# An antibody against the histidine-bearing face of an archaeal protein

A histidine sits where a short helix turns into a glycine- and proline-containing loop on the target, the archaeal UPF0248 protein J2P12_04295. The starting antibody Fv covered this junction with both chains. Every structure and every effect on binding described here came from computation, not from experiment.

Target sequence: MRSLLSRILHGPGTYADIEVVYRHRGVPNDELTIKVSTISRLGRGWFMLADRETQIPYHRVLTVKNSRSGEILWKKRQPDQN

Starting antibody: VH: EVKLLESGPGLVQPSQTLSLTCTVSGFSLTSSTISWVRQPPGKGLEWIAAIFFFGEKVYNSALKSRLSINRDTSKSQVFLKMNSLQTEDTAIYFCTRNGGDDENVYWGPGTMVTVSS VL: DIQMTQSPPSLSASLGDKVTITCQASQDIEPFFAWYQQKPGKAPRQLIRYASTLNLGTPSRFSGSGSGRDFSFSISNVASEDIASYYCLQGYEEVTFGAGTKLEIK

Co-folded model of the target and the binder:
């Protein structure tokens, strides 16, 4: 996950269209979506939100997508699939 | 208006350290990633390094031992240092802005660096 | 290291032709791929990002396609202002440019 976010931030083009969906209990569908441009820090096991306080562990990330094209850049495996 | 402008020494000798400055305007360094790319005369493009809008850095692994990228956000400047220059480091050096909320990628006009004994 | 094989190294076309340039990566890099144009004596300009998305100001006669390792760039209705070198770029692991394609008008 950290490598994917790094590659978005220094790779070709713009990242204005790239969004991260992560698990957050207590909201509709238990998910929140942010733009990668609002990330304030990439830690070893977490990324920091724009508030410079809230740390989201990489394992909470469900999807990384292009919001303009709808393309899925990365999607978490379903852990309970047999 | 988004602008980037490279500045450097022009002519340097082998074994010396290259120091380049990218001065930006029309945006904040805290909202955009800045990269350095070079082009030897008559040859293709080579990516060198980048500094993220939050200050983290990435380097071309073949050059990493000789490189340092830094910035001063209050002066709107990004700096590239390259140690142990050789004649093969002769190139036009560009800075470029990647990402942010803008749909465009912006480049400076480049600065020529000649490494000659 | 990801290697980019760009073909052909040069192209000669007539005005109004359709031309196609290809790039192949040594591994799957989708969608971290772009196309650049560089006119003589100028800085490069990104035309297409994420393999197929036209940048703002890129004429609609330019197109990009491909997936996985294999990518194509096309110019329909080639015009004299299209005389340039064209470079592919991968941004999956570091950044690597292809060797370039020089487009000439005959």
């Amino acid at each position: 996950m950290r490598s994917l976010l790094s590659r978005i931030l220094h790779g070709p083009g713009t990242y204005a269209d790239i969004e991260v969906v992560y698990r957050h209990r207590g909201v509709p569908n238990d998910e929140l979506t942010i733009k990668v441009s609002t990330i304030s820090r990439l830690g070893r096991g977490w990324f920091m939100l724009a508030d410079r306080e809230t740390q989201i562990p990489y394992h909470r990330v469900l999807t990384v997508k292009n919001s303009r094209s709808g393309e899925i850049l990365w999607k978490k495996r379903q852990p309970d699939q047999n | 208006e988004v602008k980037l402008l490279e500045s450097g020494p022009g002519l340097v000798q082998p074994s010396q350290t290259l120091s380049l400055t990218c001065t930006v305007s029309g945006f904040s360094l805290t909202s955009s990633t800045i990269s350095w790319v070079r082009q030897p005369p008559g040859k293709g493009l080579e990516w060198i390094a980048a500094i993220f809008f939050f200050g983290e850095k990435v380097y071309n692994s073949a050059l990493k031992s000789r490189l340092s990228i830094n910035r001063d956000t209050s002066k709107s400047q990004v700096f590239l240092k390259m140690n142990s220059l050789q004649t093969e480091d002769t190139a036009i050096y560009f800075c470029t802005r990647n990402g942010g909320d803008d749909e465009n990628v912006y480049w400076g006009p480049g600065t020529m660096v000649t490494v000659s004994s | 290291d990801i290697q980019m094989t760009q073909s052909p190294p040069s192209l000669s076309a007539s005005l109004g032709d359709k031309v196609t340039i290809t790039c192949q990566a040594s591994q799957d890099i989708e969608p971290f791929f772009a196309w650049y144009q560089q006119k003589p004596g100028k800085a490069p300009r990104q035309l297409i990002r994420y393999a197929s998305t036209l940048n703002l100001g890129t004429p609609s006669r330019f197109s990009g396609s491909g997936s996985g390792r294999d990518f194509s760039f096309s110019i329909s209705n080639v015009a004299s202002e299209d005389i340039a070198s064209y470079y592919c770029l991968q941004g999956y692991e570091e950044v690597t440019f292809g060797a370039g394609t020089k487009l000439e008008i005959k």

Positions are numbered sequentially along each chain, without an antibody numbering scheme. Each candidate was made from, and compared with, the best design so far, called the template.

## Heavy-chain loops around target L9 and H10

The first candidate changed heavy-chain F to I at position 52, in CDR-H2, where the phenyl ring had rested against target S6, L9 and H10. It was predicted to bind far more tightly and became the template. Isoleucine kept L9 and H10 while giving up S6. A compact, branched hydrocarbon probably fitted this end of the helix better than a broad ring.

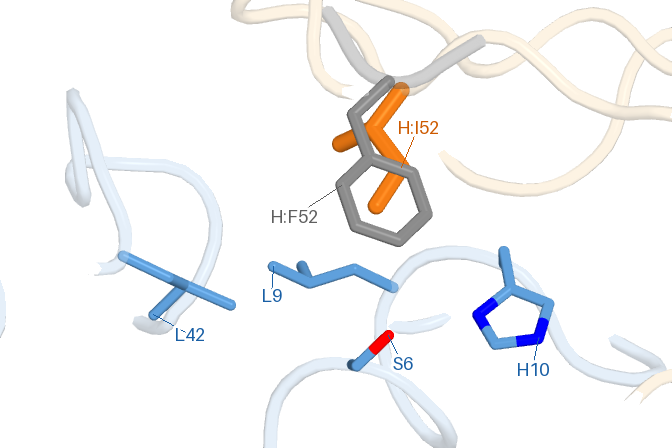
Heavy-chain F to I at position 52 is shown near target S6, L9 and H10, with the old side chain gray, the new one orange and target residues blue. Throughout, dashed lines are the polar contacts of just the one model drawn; a bond that most other predictions lack is treated as absent in the text.

Next came heavy-chain V to F at position 58, another CDR-H2 residue lying against target H10. This candidate ranked lower. The ring still met H10 but found no new partner, and heavy-chain F54 lost target I39, so the extra bulk may have shifted the loop.

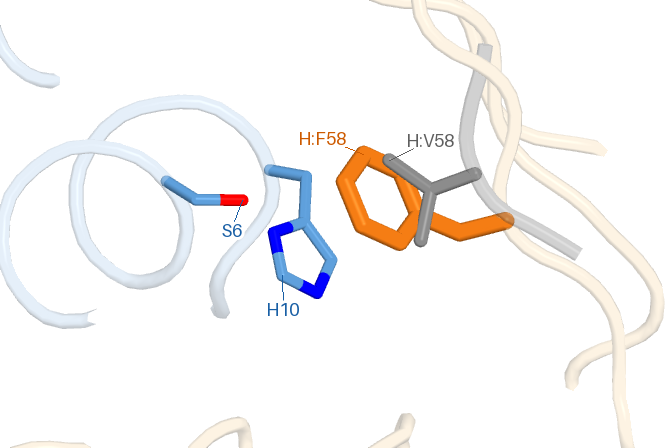
Heavy-chain V to F at position 58 is shown with target S6 and H10.

Two mutations were then combined: heavy-chain F to P at position 54 and light-chain L to V at position 89. The phenylalanine had spanned target L9 and I39 through L42, while the CDR-L3 leucine touched target P12. The pair was predicted to be damaging. Valine retained P12, but proline reached only S40 and R41. Reduced hydrophobic coverage was a plausible cause, although neither mutation was tested alone.

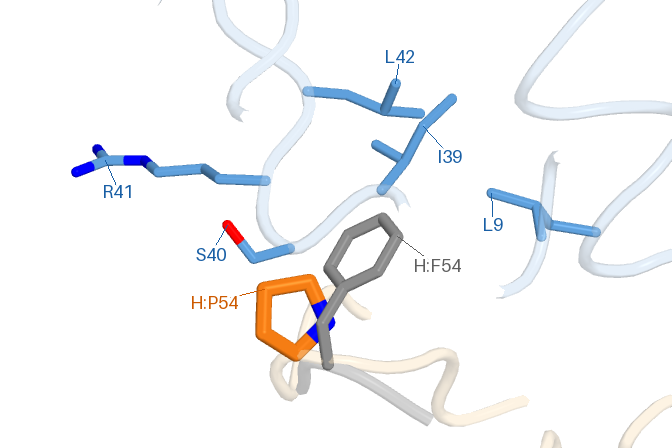
Heavy-chain F to P at position 54 is shown with target L9, I39, S40, R41 and L42.

## The CDR3 loops and the stretch from target H10 to A16

In CDR-H3, heavy-chain G to V at position 100 replaced a residue that only grazed target Y15 and A16. The mutation was predicted to be tolerated, with no real gain, and the template stayed. Valine leaned on Y15, and neighboring heavy-chain N98 and G99 gained hydrogen bonds to the target backbone. These additions did not explain the unchanged ranking.

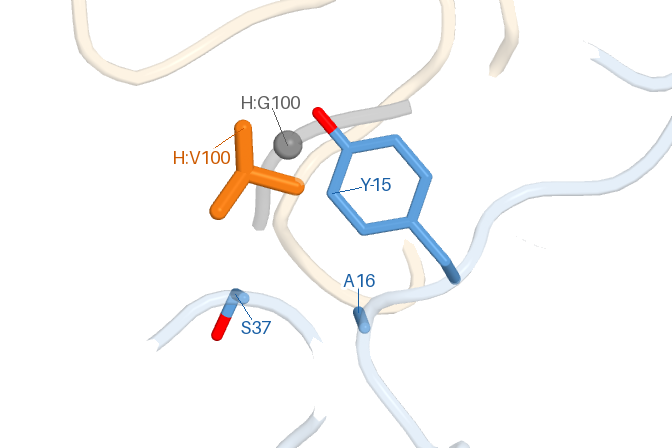
Heavy-chain G to V at position 100 is shown with target Y15, A16 and S37.

Light-chain V to Q at position 95 altered a CDR-L3 residue that had scarcely reached target H10. This candidate was predicted to bind better and was carried forward. Glutamine hydrogen-bonded to the H10 backbone and lay against G11. Backbone groups at the end of a helix often lack partners, and a long, neutral amide could probably supply one where valine could not.

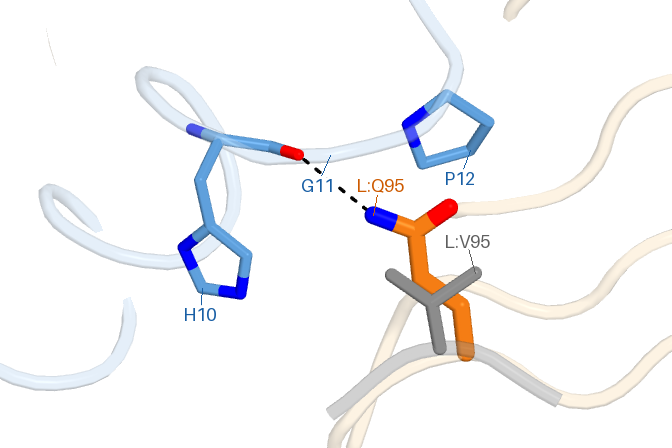
Light-chain V to Q at position 95 is shown with target H10, G11 and P12.

## Hydrophobic and polar sites flanking target H10

Heavy-chain V to F at position 58 was tried on this new template, where valine still touched target H10. The model made it less likely to bind. Phenylalanine again contacted only H10. Light-chain Y92 gained a hydrogen bond to target R7 and light-chain F32 lost target L73, distant shifts that offered no clear explanation.

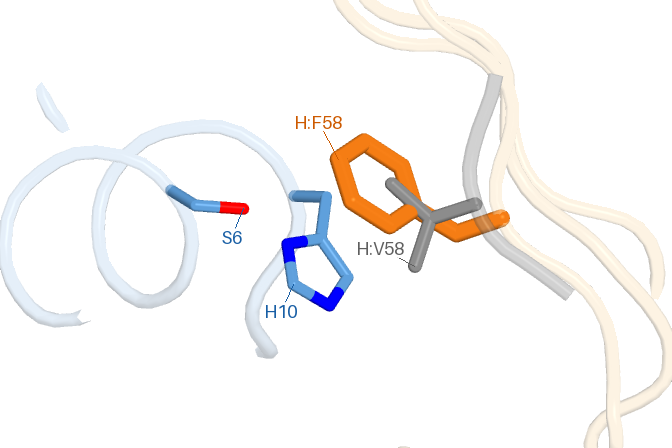
Heavy-chain V to F at position 58 is shown beside target S6 and H10.

Another candidate joined heavy-chain S to T at position 35 with heavy-chain F to L at position 54. The CDR-H1 serine had brushed target H10, and the phenylalanine covered target L9 and I39 through L42. Predicted binding was far weaker. Threonine made no stable contact, and leucine missed L9 and I39, just as proline had. That repetition suggested a need for the large ring at position 54, though the threonine could have shared the blame.

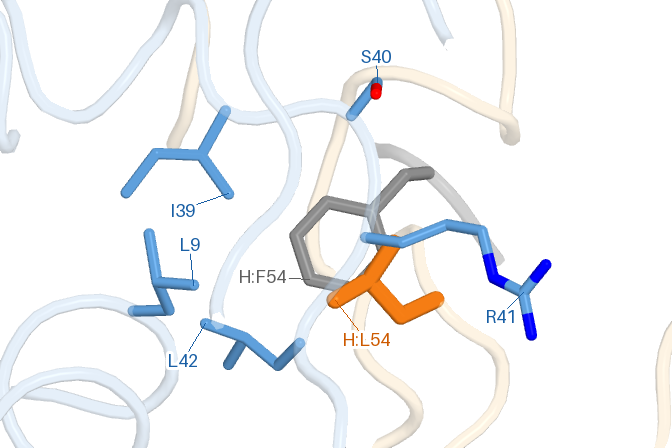
Heavy-chain F to L at position 54 is shown with target L9, I39, S40, R41 and L42.

Light-chain Q to R at position 95 replaced the amide that bonded to the target H10 backbone and touched G11. The candidate ranked far lower. Arginine preserved that bond and also pressed against H10, but heavy-chain S31, T33 and F54 lost contacts with target Y15, H10 and I39, respectively. Its size and charge were probably hard to accommodate between the two chains. Keeping one hydrogen bond did not mean keeping the surrounding fit.

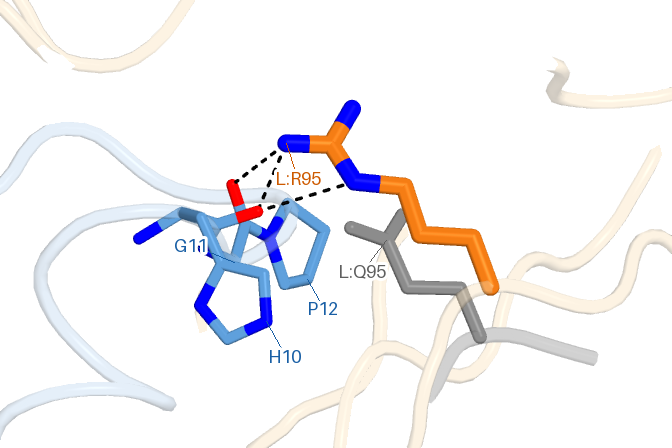
Light-chain Q to R at position 95 is shown with target H10, G11 and P12.

## The loop from target G13 to D17

Heavy-chain F to T at position 53 was paired with light-chain R to Q at position 49. The CDR-H2 phenylalanine had touched target L9, Y15 and S37. The framework arginine lay against target G13 and formed a salt bridge with D17, but also sat near the positive R68. Together the mutations were predicted to be advantageous, and both entered the template.

Threonine kept only Y15, while glutamine hydrogen-bonded to both the backbone and side chain of target T14. Heavy-chain T33 and E56 also gained hydrogen bonds to target Y15 and H10, respectively. Neutral polar groups may have suited this loop, with its mixed neighboring charges, but the candidate could not divide credit between the mutations.

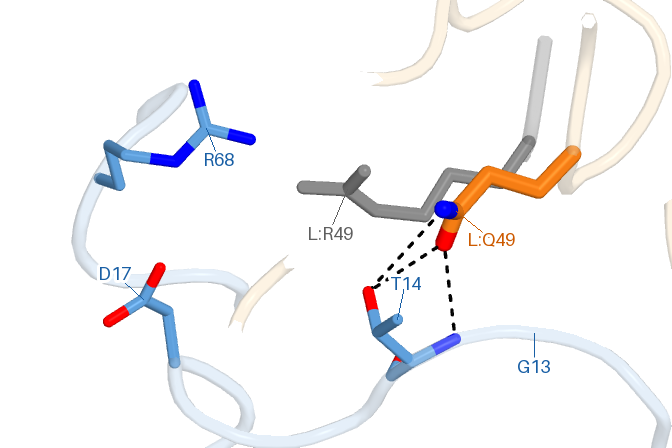
Light-chain R to Q at position 49 is shown with target G13, T14, D17 and R68.

The following candidate combined heavy-chain V to F at position 58 with light-chain Q to R at position 49. Valine had touched target H10, and glutamine had engaged target G13 and T14. Binding was predicted to be worse. Phenylalanine stayed against H10, while arginine bonded to the T14 side chain but not its backbone. Heavy-chain E56 also lost target H10, and heavy-chain N98 lost target P12. Either mutation might have loosened the fit.

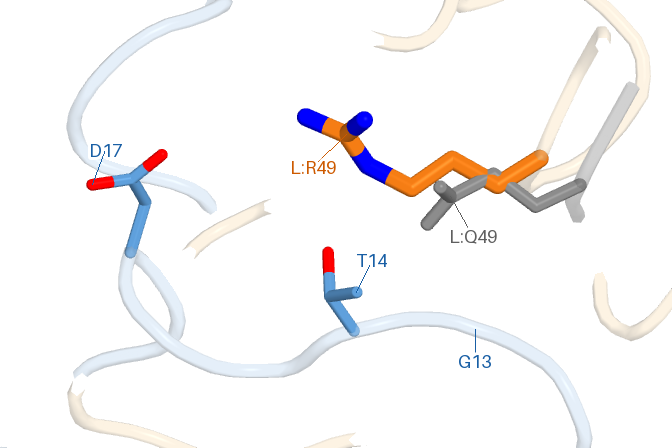
Light-chain Q to R at position 49 is shown with target G13, T14 and D17.

Light-chain Q to R at position 49 was also tried with heavy-chain G to D at position 100. It again removed the amide bonded to target T14, while the glycine had only skimmed target Y15, A16 and S37. This combination was much less likely to bind, by the model. Arginine gave up T14 and returned to its place between D17 and R68, and aspartate lay against Y15 and S37. Burying a carboxylate without a positive partner may have added a cost, but its effect was not isolated.

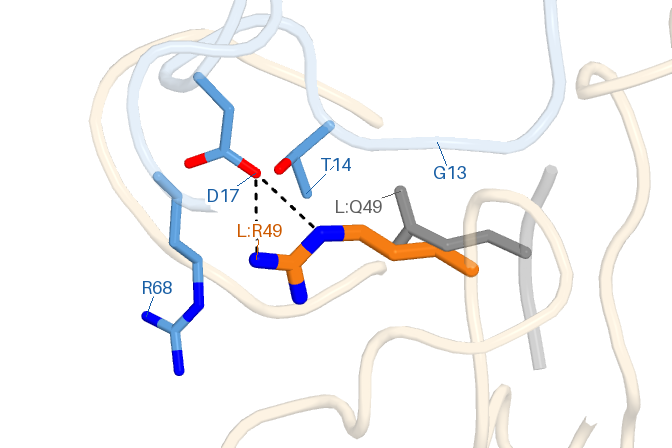
Light-chain Q to R at position 49 is shown among target G13, T14, D17 and R68.

## The rim of CDR-H2

Heavy-chain K to Y at position 57 changed a residue in only marginal contact with target H10. The ranking was essentially unchanged, and the mutation was not kept. Tyrosine was equally peripheral, which probably explained why such different chemistry mattered so little.

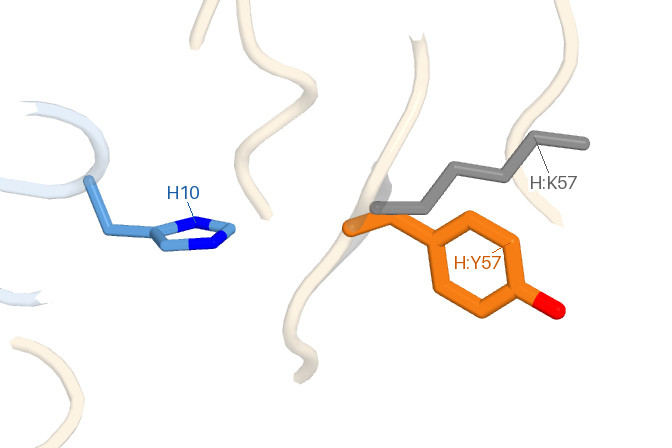
Heavy-chain K to Y at position 57 is shown with target H10.

Heavy-chain V to F at position 58, still a contact with target H10, was then tested alone on this template. It was predicted to bind about as well and was set aside. The ring met H10 while heavy-chain E56 lost its hold on that residue, perhaps an even trade. This result pointed to light-chain R49 as the likelier liability when the two had been combined.

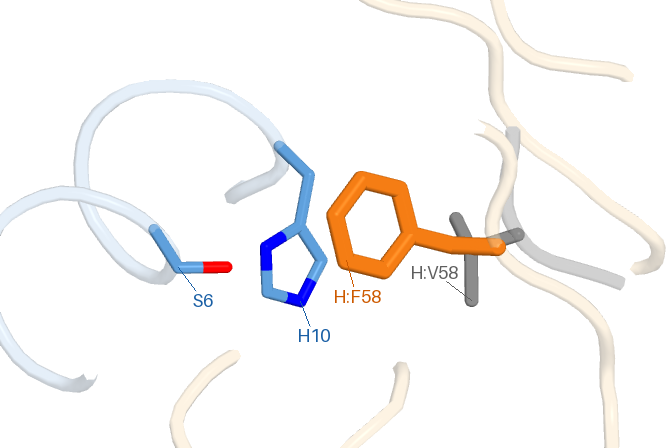
Heavy-chain V to F at position 58 is shown next to target S6 and H10.

## The target helix and the charged edge

On the light chain, F to I at position 32 accompanied Q to T at position 95. The CDR-L1 ring had covered target L4, R7 and I8, and glutamine had bonded to the target H10 backbone and touched P12. The pair was predicted to bind more weakly. Isoleucine exchanged L4 for P12, and threonine made only faint contacts. Both smaller side chains may have fallen short, despite a new salt bridge between light-chain E30 and target R7, but their effects could not be separated.

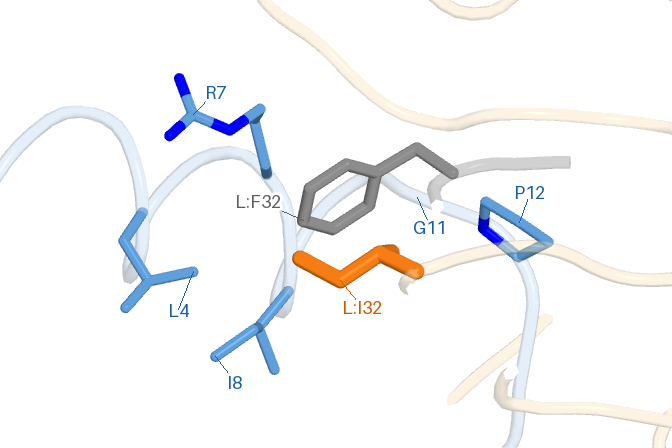
Light-chain F to I at position 32 is shown with target L4, R7, I8, G11 and P12.

Heavy-chain E to S at position 103 removed a CDR-H3 carboxylate that bonded to target T14 and paired with R68, yet sat near the negative D17. Predicted binding hardly changed, so the template stood. Serine hydrogen-bonded to D17, and relief from repulsion probably offset the lost attractions.

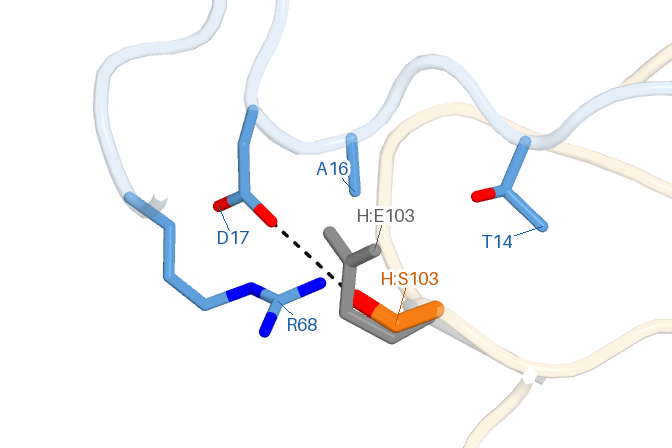
Heavy-chain E to S at position 103 is shown with target T14, A16, D17 and R68.

## What the target wants from a binder

The best design carried heavy-chain I52 and T53 with light-chain Q49 and Q95. It ranked far above the start, and its interface was modelled with confidence.

Final antibody: VH: EVKLLESGPGLVQPSQTLSLTCTVSGFSLTSSTISWVRQPPGKGLEWIAAIITFGEKVYNSALKSRLSINRDTSKSQVFLKMNSLQTEDTAIYFCTRNGGDDENVYWGPGTMVTVSS VL: DIQMTQSPPSLSASLGDKVTITCQASQDIEPFFAWYQQKPGKAPRQLIQYASTLNLGTPSRFSGSGSGRDFSFSISNVASEDIASYYCLQGYEEQTFGAGTKLEIK

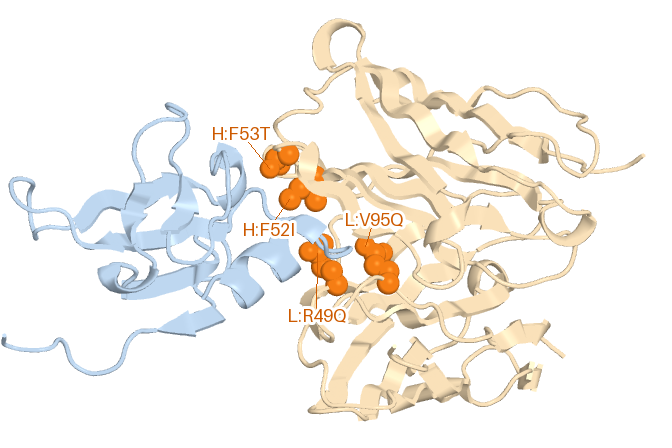
The whole final complex is shown with the target pale blue, the binder pale orange and side chains differing from the start as orange spheres.

The predictions favored a compact hydrophobe at heavy-chain 52 against target L9 and H10, and neutral amides at light-chain 95 and 49 to bond with the target backbone at H10 and T14. Heavy-chain T53 was compatible with target Y15, though its own contribution remained unknown. They also favored keeping aromatic rings at heavy-chain 54, over target I39 through L42, and light-chain 32, over target L4, R7 and I8, although that evidence came from paired mutations.

The predictions argued against arginine at light-chain 95 and probably at light-chain 49, and gave reason for caution with aspartate at heavy-chain 100. Phenylalanine at heavy-chain 58 never improved on valine, while heavy-chain 57 and 103 accepted the replacements tried. Overall, the modelled site preferred well-sized hydrophobes and neutral hydrogen bonds to added bulk or charge.